# Tuning a minibinder against a LuxR-type protein

The starting design is a 70-residue minibinder that lays two helices against an HTH luxR-type domain-containing protein from Bacillales. Every structure and binding effect described here is computed rather than measured.

Target sequence: MPHVQENSVRIVHHKGVHSVITQFATIHQLTNRESEIIGLIAMNGYSNKEIADHCNISEKTVKVHIDKIMVKAGTRSMRKLLATIICNSV

Starting design: SERARLKFLLRLAKQARDYDKDMLKETIEEYKKEKKSKKKRKRLREHIRELKESIELIEEFIAIAEKLLQ

The predicted pose of the binder on its target:
Amino acid sequence: MPHVQENSVRIVHHKGVHSVITQFATIHQLTNRESEIIGLIAMNGYSNKEIADHCNISEKTVKVHIDKIMVKAGTRSMRKLLATIICNSV
Amino acid sequence: SERARLKFLLRLAKQARDYDKDMLKETIEEYKKEKKSKKKRKRLREHIRELKESIELIEEFIAIAEKLLQ
Repeated sequence: MPHVQENSVRIVHHKGVHSVITQFATIHQLTNRESEIIGLIAMNGYSNKEIADHCNISEKTVKVHIDKIMVKAGTRSMRKLLATIICNSV
Repeated sequence: SERARLKFLLRLAKQARDYDKDMLKETIEEYKKEKKSKKKRKRLREHIRELKESIELIEEFIAIAEKLLQ
């Protein structure tokens, strides 16, 4: 079982948001598309519609991806998902 | 800078609020439709409560952050 805290938790100090998201994606085994979507939310503040337009997919598909990300991260709200990204980087 | 970090967090908070509000609406509709499973109804009620608490906390943060950035 991988040691979940070392590779992702201690990068918060001065690393960019992009690095934090990349490490989060590795720890929770996100697909490339899931990683792209969480990046658009966390770095660009995109809505589901903006993500859908950017990725050329439906808003329903965006929601499915976000639901999968939430399951992998063990959260049931966007607030908690984003908090988990911050905590994994600490 | 601390101001730039606060503006970044404010942007994220507003997106999280909007997402959680939409999820709350959907979860309430799911609860209204679930008439049979006592276990699923309980899980949905708990999720609704969690989302309401999440939104309340986010709104409090937003209010504070906007005041600090004035």

On the binder's first helix, Tyr19 rests against the target's Asn48, Ile66, Met70 and Met78, while Asp20 hydrogen-bonds to the target backbone at Met78 and Arg79. The second helix runs past the target's Arg76, Ser77 and Arg79. Each mutant is built from, and compared with, the current lead, meaning the best design so far.

## 1. Glutamate 50 to aspartate

If glutamate 50 were changed to aspartate, predicted binding would probably be compromised. Both side chains form a salt bridge from the second helix to the target's Arg76, so the contacts do not explain why the shorter one fares worse. The starting design remains the lead.

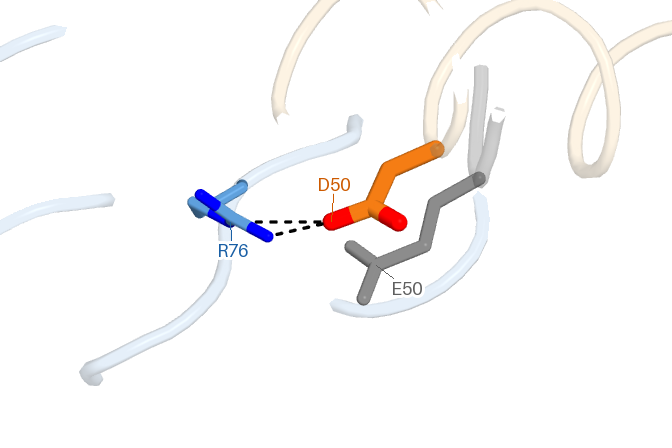
Glutamate 50 to aspartate beside Arg76, with the old side chain in gray, the new one in orange and the target in blue. Dashes in these pictures mark polar contacts in a single prediction; the text counts only contacts that most of the models share.

## 2. Aspartate 20 to glutamate, histidine 47 to isoleucine

Here aspartate 20 to glutamate is examined with histidine 47 to isoleucine. Predicted binding is greatly diminished, and no reliable pose emerges. Both original residues hydrogen-bond to the target backbone, His47 at the target's Arg76. Glutamate may overreach, and isoleucine's side chain cannot hydrogen-bond, so either could be responsible.

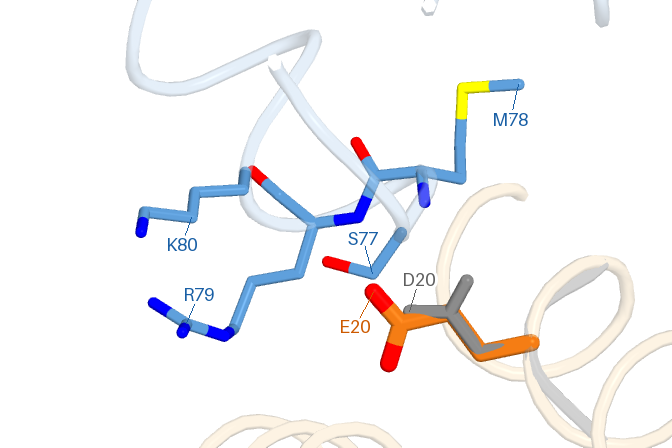
Aspartate 20 to glutamate, overlaid on the earlier pose beside target residues Ser77 to Lys80.

## 3. Glutamate 26 to tryptophan, histidine 47 to tyrosine

Changing glutamate 26 to tryptophan and histidine 47 to tyrosine seems to hurt predicted binding badly. The first helix gives up its salt bridge to the target's Lys63, and a larger ring replaces the histidine against the target's Arg76. The binder's placement becomes uncertain, and the two effects cannot be separated.

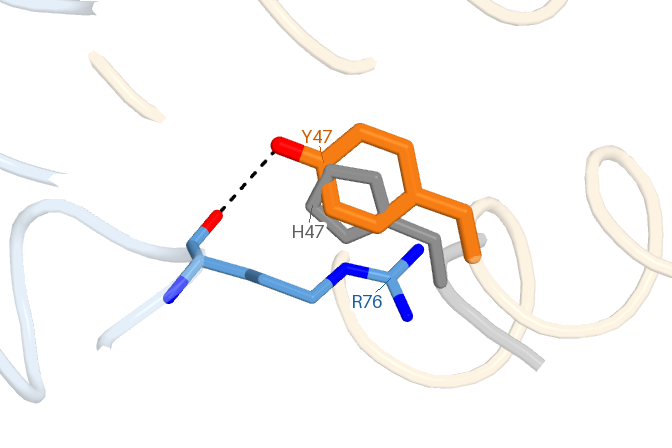
Histidine 47 to tyrosine near the target's Arg76.

## 4. Aspartate 20 to glutamine, leucine 51 to threonine

If the binder changes aspartate 20 to glutamine and leucine 51 to threonine, its complex is predicted to form far less readily. Glutamine lacks the charge that Asp20 presents to the target backbone, and threonine offers less surface than leucine to the target's Ser77. Without a dependable pose, both remain suspects.

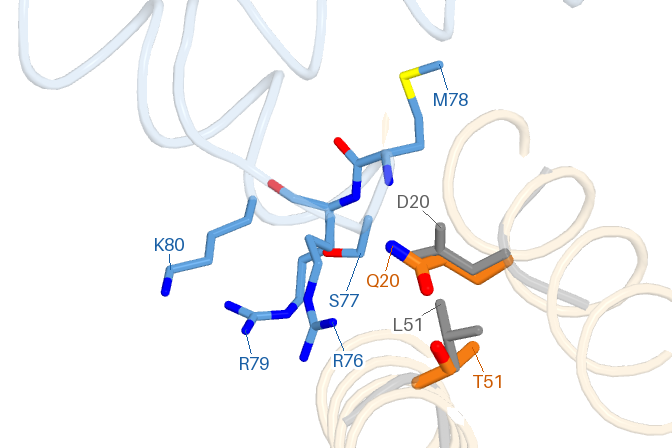
Aspartate 20 to glutamine and leucine 51 to threonine, overlaid on the earlier pose beside target residues Arg76 to Lys80.

## 5. Aspartate 20 to glycine

If the binder takes on aspartate 20 to glycine, its modelled engagement will likely be severely impaired. This single change deletes the side chain that meets the target backbone at Met78 and Arg79, leaving no convincing complex. Glycine may also loosen the binder's helix.

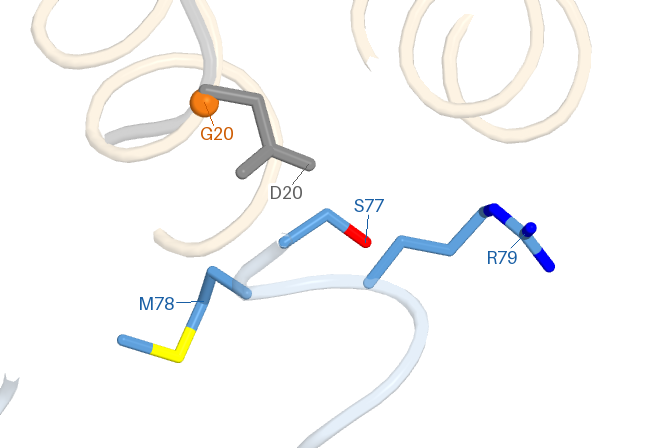
Aspartate 20 to glycine, overlaid on the earlier pose beside the target's Ser77, Met78 and Arg79.

## 6. Glutamate 50 to lysine

If glutamate 50 were changed to lysine, predicted binding would probably be heavily compromised. A positive side chain replaces the negative partner of the target's Arg76. Repulsion is a plausible cause, though the mutant's position is too uncertain to confirm it.

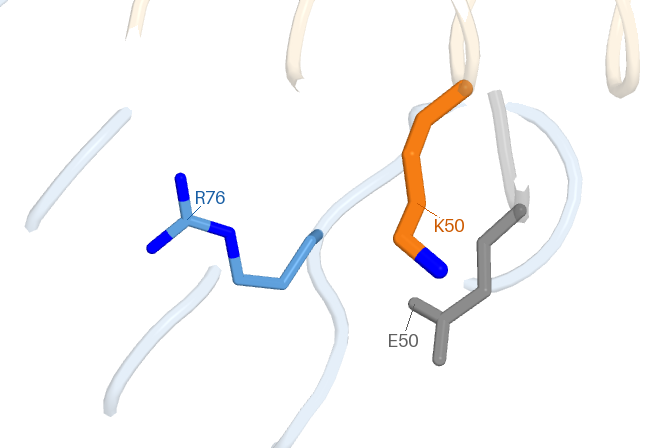
Glutamate 50 to lysine near the target's Arg76.

## 7. Alanine 16 to serine, histidine 47 to arginine

Here alanine 16 to serine is paired with histidine 47 to arginine. Computed binding is sharply diminished, with no trustworthy pose. Serine adds polarity where alanine nestles against the target's Met78, while arginine brings positive charge toward the target's Arg76. Either could be a poor match.

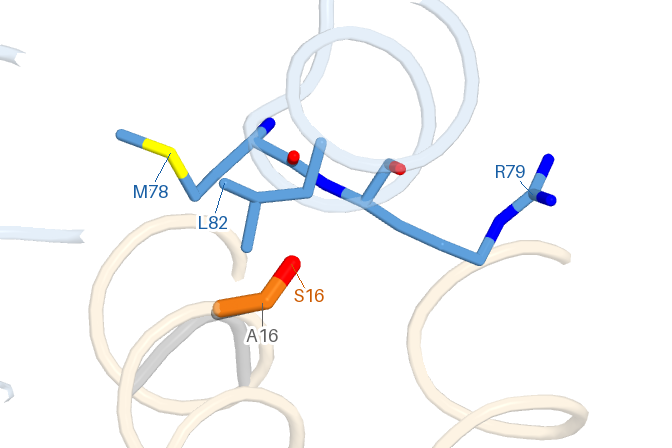
Alanine 16 to serine, overlaid on the earlier pose beside the target's Met78, Arg79 and Leu82.

## 8. Phenylalanine 8 to asparagine, isoleucine 58 to methionine

Changing phenylalanine 8 to asparagine and isoleucine 58 to methionine seems to do great harm to predicted binding. In the lead, Phe8 only grazes the target's Ala42, and Ile58 leans on the target's Arg79. The mutant has no clear placement, and these modest contacts do not explain so large a loss.

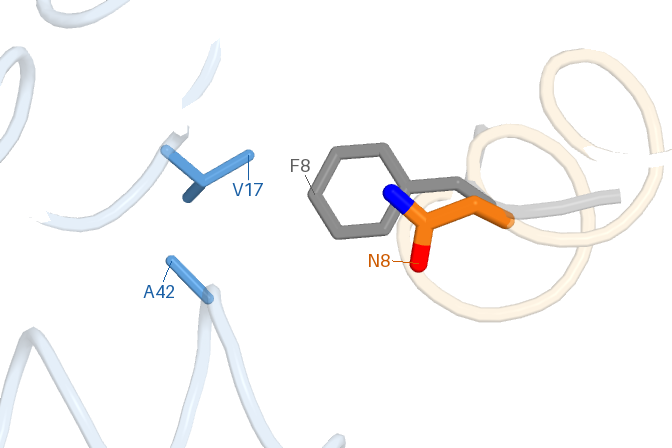
Phenylalanine 8 to asparagine, overlaid on the earlier pose near the target's Val17 and Ala42.

## 9. Tyrosine 19 to aspartate

If the binder undergoes tyrosine 19 to aspartate, its complex is expected to form much less readily. A short, charged side chain replaces the ring covering the target's Ile66, Met70 and Met78. It probably suits this hydrophobic patch poorly, and no reliable arrangement is found.

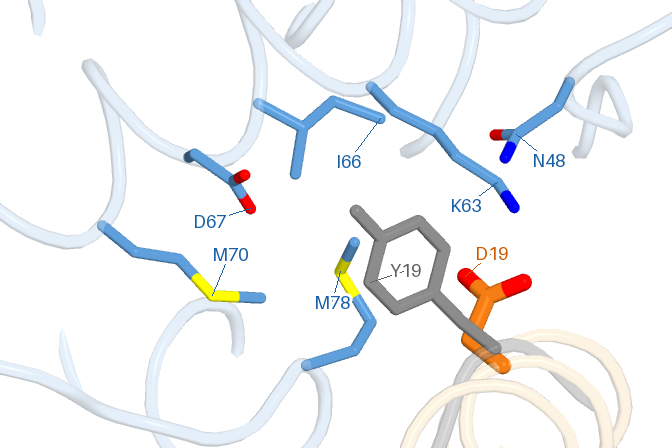
Tyrosine 19 to aspartate, overlaid on the earlier pose among the target's Asn48, Ile66, Met70 and Met78.

## 10. Arginine 5 to serine, arginine 43 to glutamate

If the binder takes on arginine 5 to serine and arginine 43 to glutamate, its predicted engagement will likely be enhanced. Position 5 makes no lasting target contact in either form. Arg43 sits near the target's Arg76, which the new glutamate just brushes. Relief of repulsion is the likeliest explanation, though neither change is tested alone. Despite losing the hydrogen bond from Ser54 to the target's Arg79, this mutant becomes the current lead.

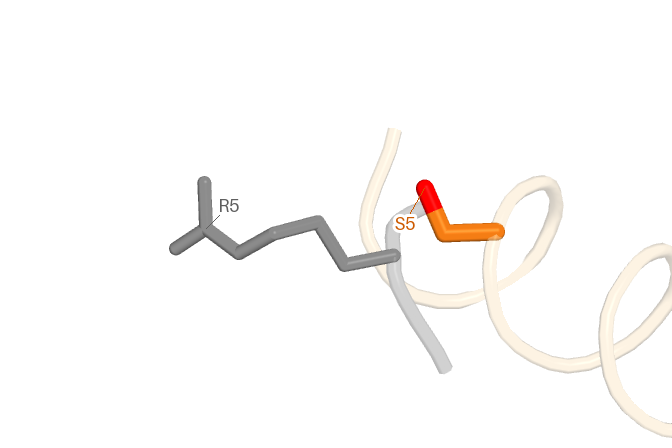
Arginine 5 to serine, with no target residue close enough to draw.

## 11. Arginine 11 to serine, serine 54 to lysine

If arginine 11 were changed to serine and serine 54 to lysine, predicted binding would probably be badly compromised. In the lead, Arg11 hydrogen-bonds to the target's Gly45 backbone and forms a salt bridge with the target's own Glu50. Serine is probably too short to substitute, while Lys54 may repel the target's Arg79. No dependable pose remains to settle the question.

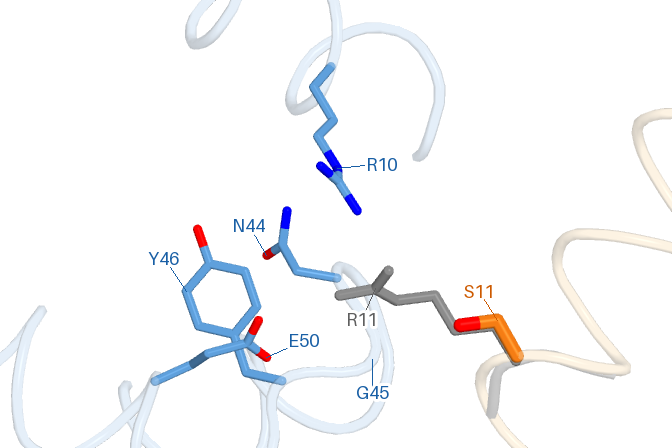
Arginine 11 to serine, overlaid on the earlier pose near the target's Gly45, Tyr46 and Glu50.

## 12. Isoleucine 58 to aspartate

Here isoleucine 58 to aspartate is examined. Predicted binding is enhanced by it. Aspartate keeps isoleucine's contact with the target's Arg79 and adds a salt bridge, which plausibly accounts for the gain. The binder's Ser54 also picks up a hydrogen bond to the target's Ser77. The change is carried forward.

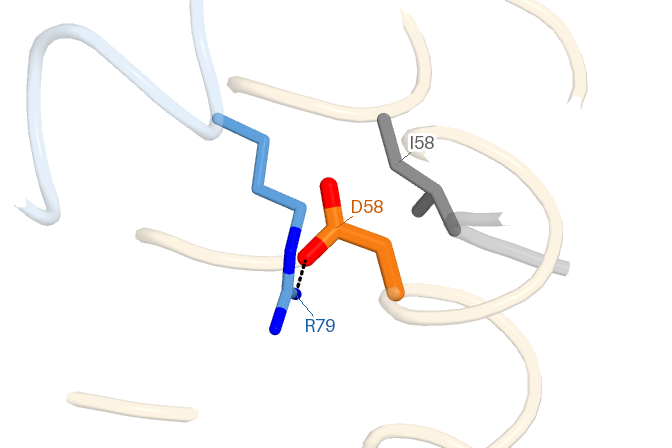
Isoleucine 58 to aspartate beside the target's Arg79.

## 13. Aspartate 20 to glutamate

The aspartate 20 to glutamate change, now made alone, seems to hurt predicted binding severely. The charge is the same, yet the binder no longer docks convincingly. This suggests that the hydrogen bonds to the target backbone at Met78 and Arg79 depend on aspartate's exact reach.

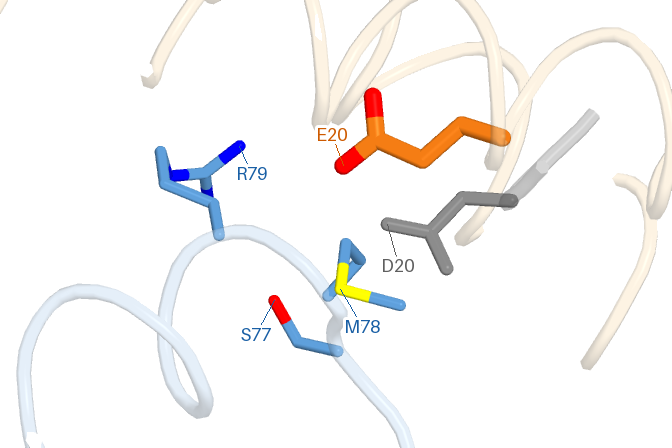
Aspartate 20 to glutamate near the target's Ser77, Met78 and Arg79.

## 14. Leucine 12 to phenylalanine, glutamine 15 to histidine

If the binder changes leucine 12 to phenylalanine and glutamine 15 to histidine, its complex is predicted to form less readily. Phe12 presses on the target's Ala42, Leu82 and Ile86, which leucine only skims, and position 15 shifts from the target's Ser47 to its Ile41 and Met78. However, the binder's Phe8 leaves the target's Met43 and Asn44, so the new rings may displace the first helix.

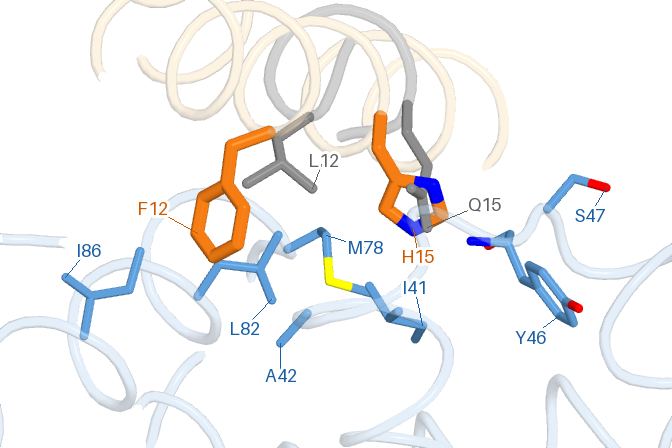
Leucine 12 to phenylalanine and glutamine 15 to histidine among the target's Ile41, Ala42, Ser47, Met78, Leu82 and Ile86.

## 15. Glutamine 15 to asparagine, leucine 57 to tryptophan

If the binder takes on glutamine 15 to asparagine and leucine 57 to tryptophan, its modelled engagement will likely be enhanced. The shorter amide stays against the target's Ser47 and adds a hydrogen bond to its Gly45 backbone. Tryptophan, like leucine, lies against the target's Arg79, but offers an aromatic face suited to a positive charge. Either may help, and both join the current lead.

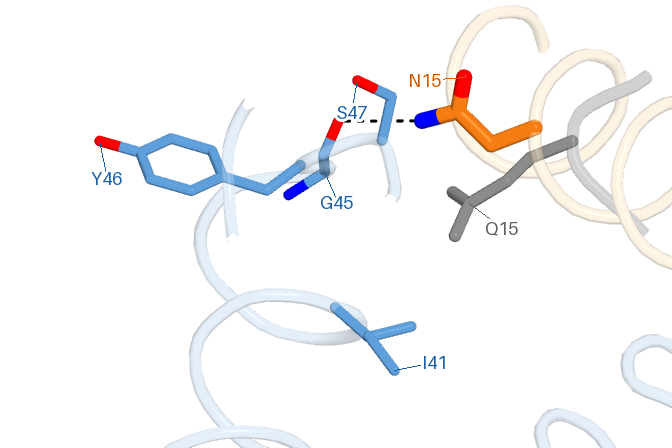
Glutamine 15 to asparagine beside the target's Ile41, Gly45, Tyr46 and Ser47.

## 16. Leucine 51 to proline

If leucine 51 were changed to proline, predicted binding would probably be greatly compromised. Proline scarcely reaches the target's Ser77, where leucine rests, and may distort the second helix. The binder's Glu50 gains hydrogen bonds to the target's Thr75 and Arg76, but His47 and Asp20 lose theirs to the target's Arg76 and Arg79, respectively. The binder's Met23 also leaves the target's Met70.

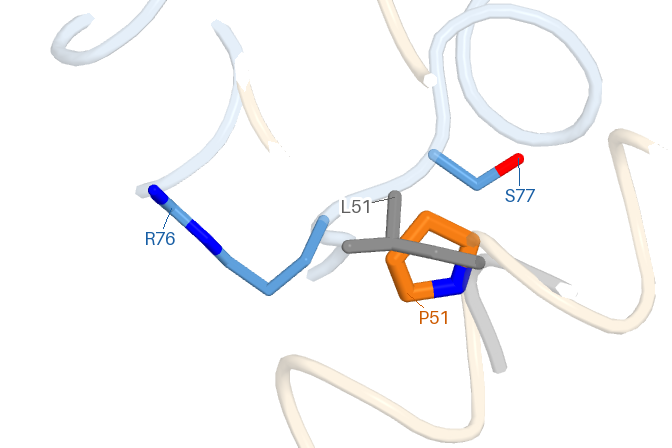
Leucine 51 to proline beside the target's Arg76 and Ser77.

## 17. Leucine 9 to serine, glutamate 50 to glutamine

Here leucine 9 to serine is examined with glutamate 50 to glutamine. Predicted binding is essentially unaffected, and the lead stands. Ser9 hydrogen-bonds to the backbone of the target's Val9, whereas leucine has no consistent partner. Gln50 rests on the target's Arg76, which the lead's glutamate only grazes, so its negative charge may be dispensable by now.

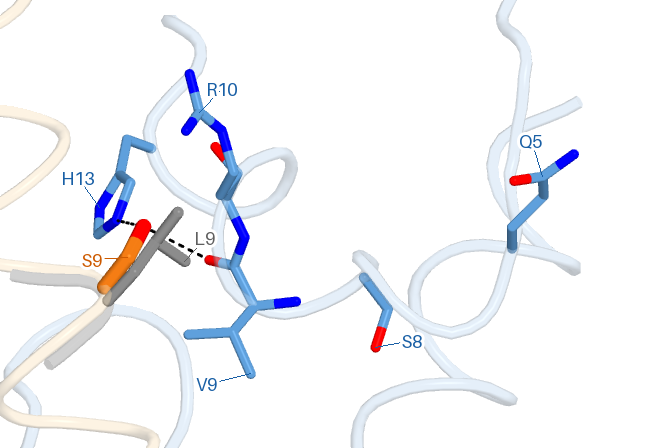
Leucine 9 to serine near the target's Ser8, Val9 and Arg10.

## 18. Aspartate 58 to tryptophan, phenylalanine 61 to glutamine

Changing aspartate 58 to tryptophan and phenylalanine 61 to glutamine seems to hurt predicted binding. Position 61 has no stable target contact either way. Trp58 meets the target's Arg79 and Leu82 but forfeits the salt bridge, and the binder's Asp20 and Ser54 lose hydrogen bonds to the target's Arg79 and Ser77. These losses may outweigh new packing around the target's Tyr46.

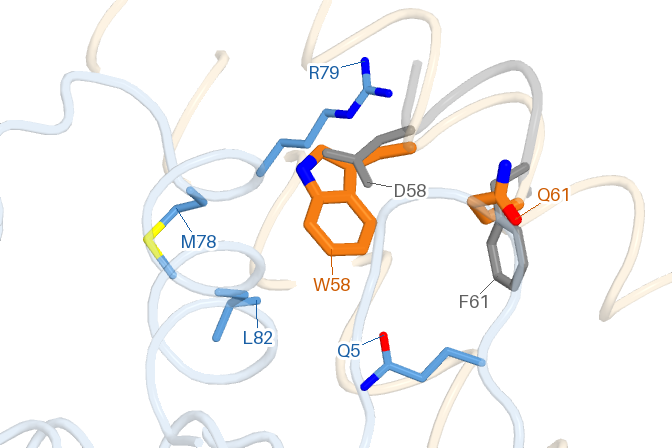
Aspartate 58 to tryptophan and phenylalanine 61 to glutamine, with the target's Met78, Arg79 and Leu82.

## What this target wants

The best design is mutant 15, predicted to bind far better than the start. It carries arginine 5 to serine, glutamine 15 to asparagine, arginine 43 to glutamate, leucine 57 to tryptophan and isoleucine 58 to aspartate, and its interface is modelled with confidence.

Final design: SERASLKFLLRLAKNARDYDKDMLKETIEEYKKEKKSKKKRKELREHIRELKESIEWDEEFIAIAEKLLQ

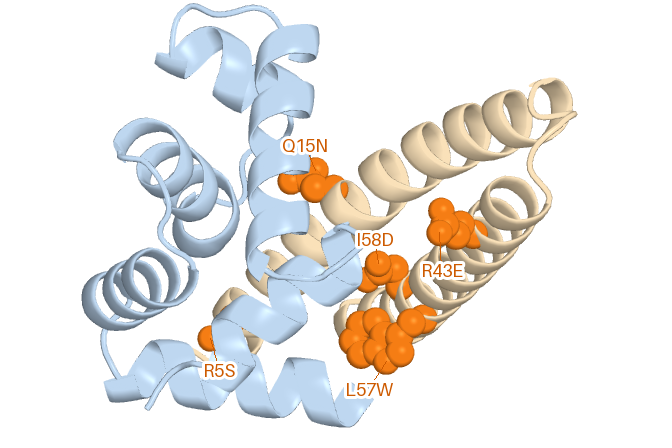
The final complex, with the target in pale blue, the binder in pale orange and side chains that differ from the start as orange spheres.

On the first helix, the predictions favor an aromatic Tyr19 over the target's hydrophobic patch and a short, acidic Asp20 against its backbone. Around these, the best design places Phe8, Arg11 and Asn15 at the target's Gly45 loop, a small Ala16 against its Met78, and Asp22 and Glu26 opposite its Lys63, though none is tested alone.

On the second helix, they favor complementing the target's Arg76 and Arg79. An acid at binder position 58 has the clearest support, while Glu43 and Trp57 each arrive with another change. Leu51 supplies helix-friendly packing, and His47 a hydrogen bond to the target backbone.

The predictions argue against lengthening or removing the Asp20 side chain, swapping Tyr19 for an acid, or putting proline at position 51. They also disfavor positive charge facing the target's arginines, most clearly at position 50, and a pair of rings at positions 12 and 15, even though those rings make new contacts.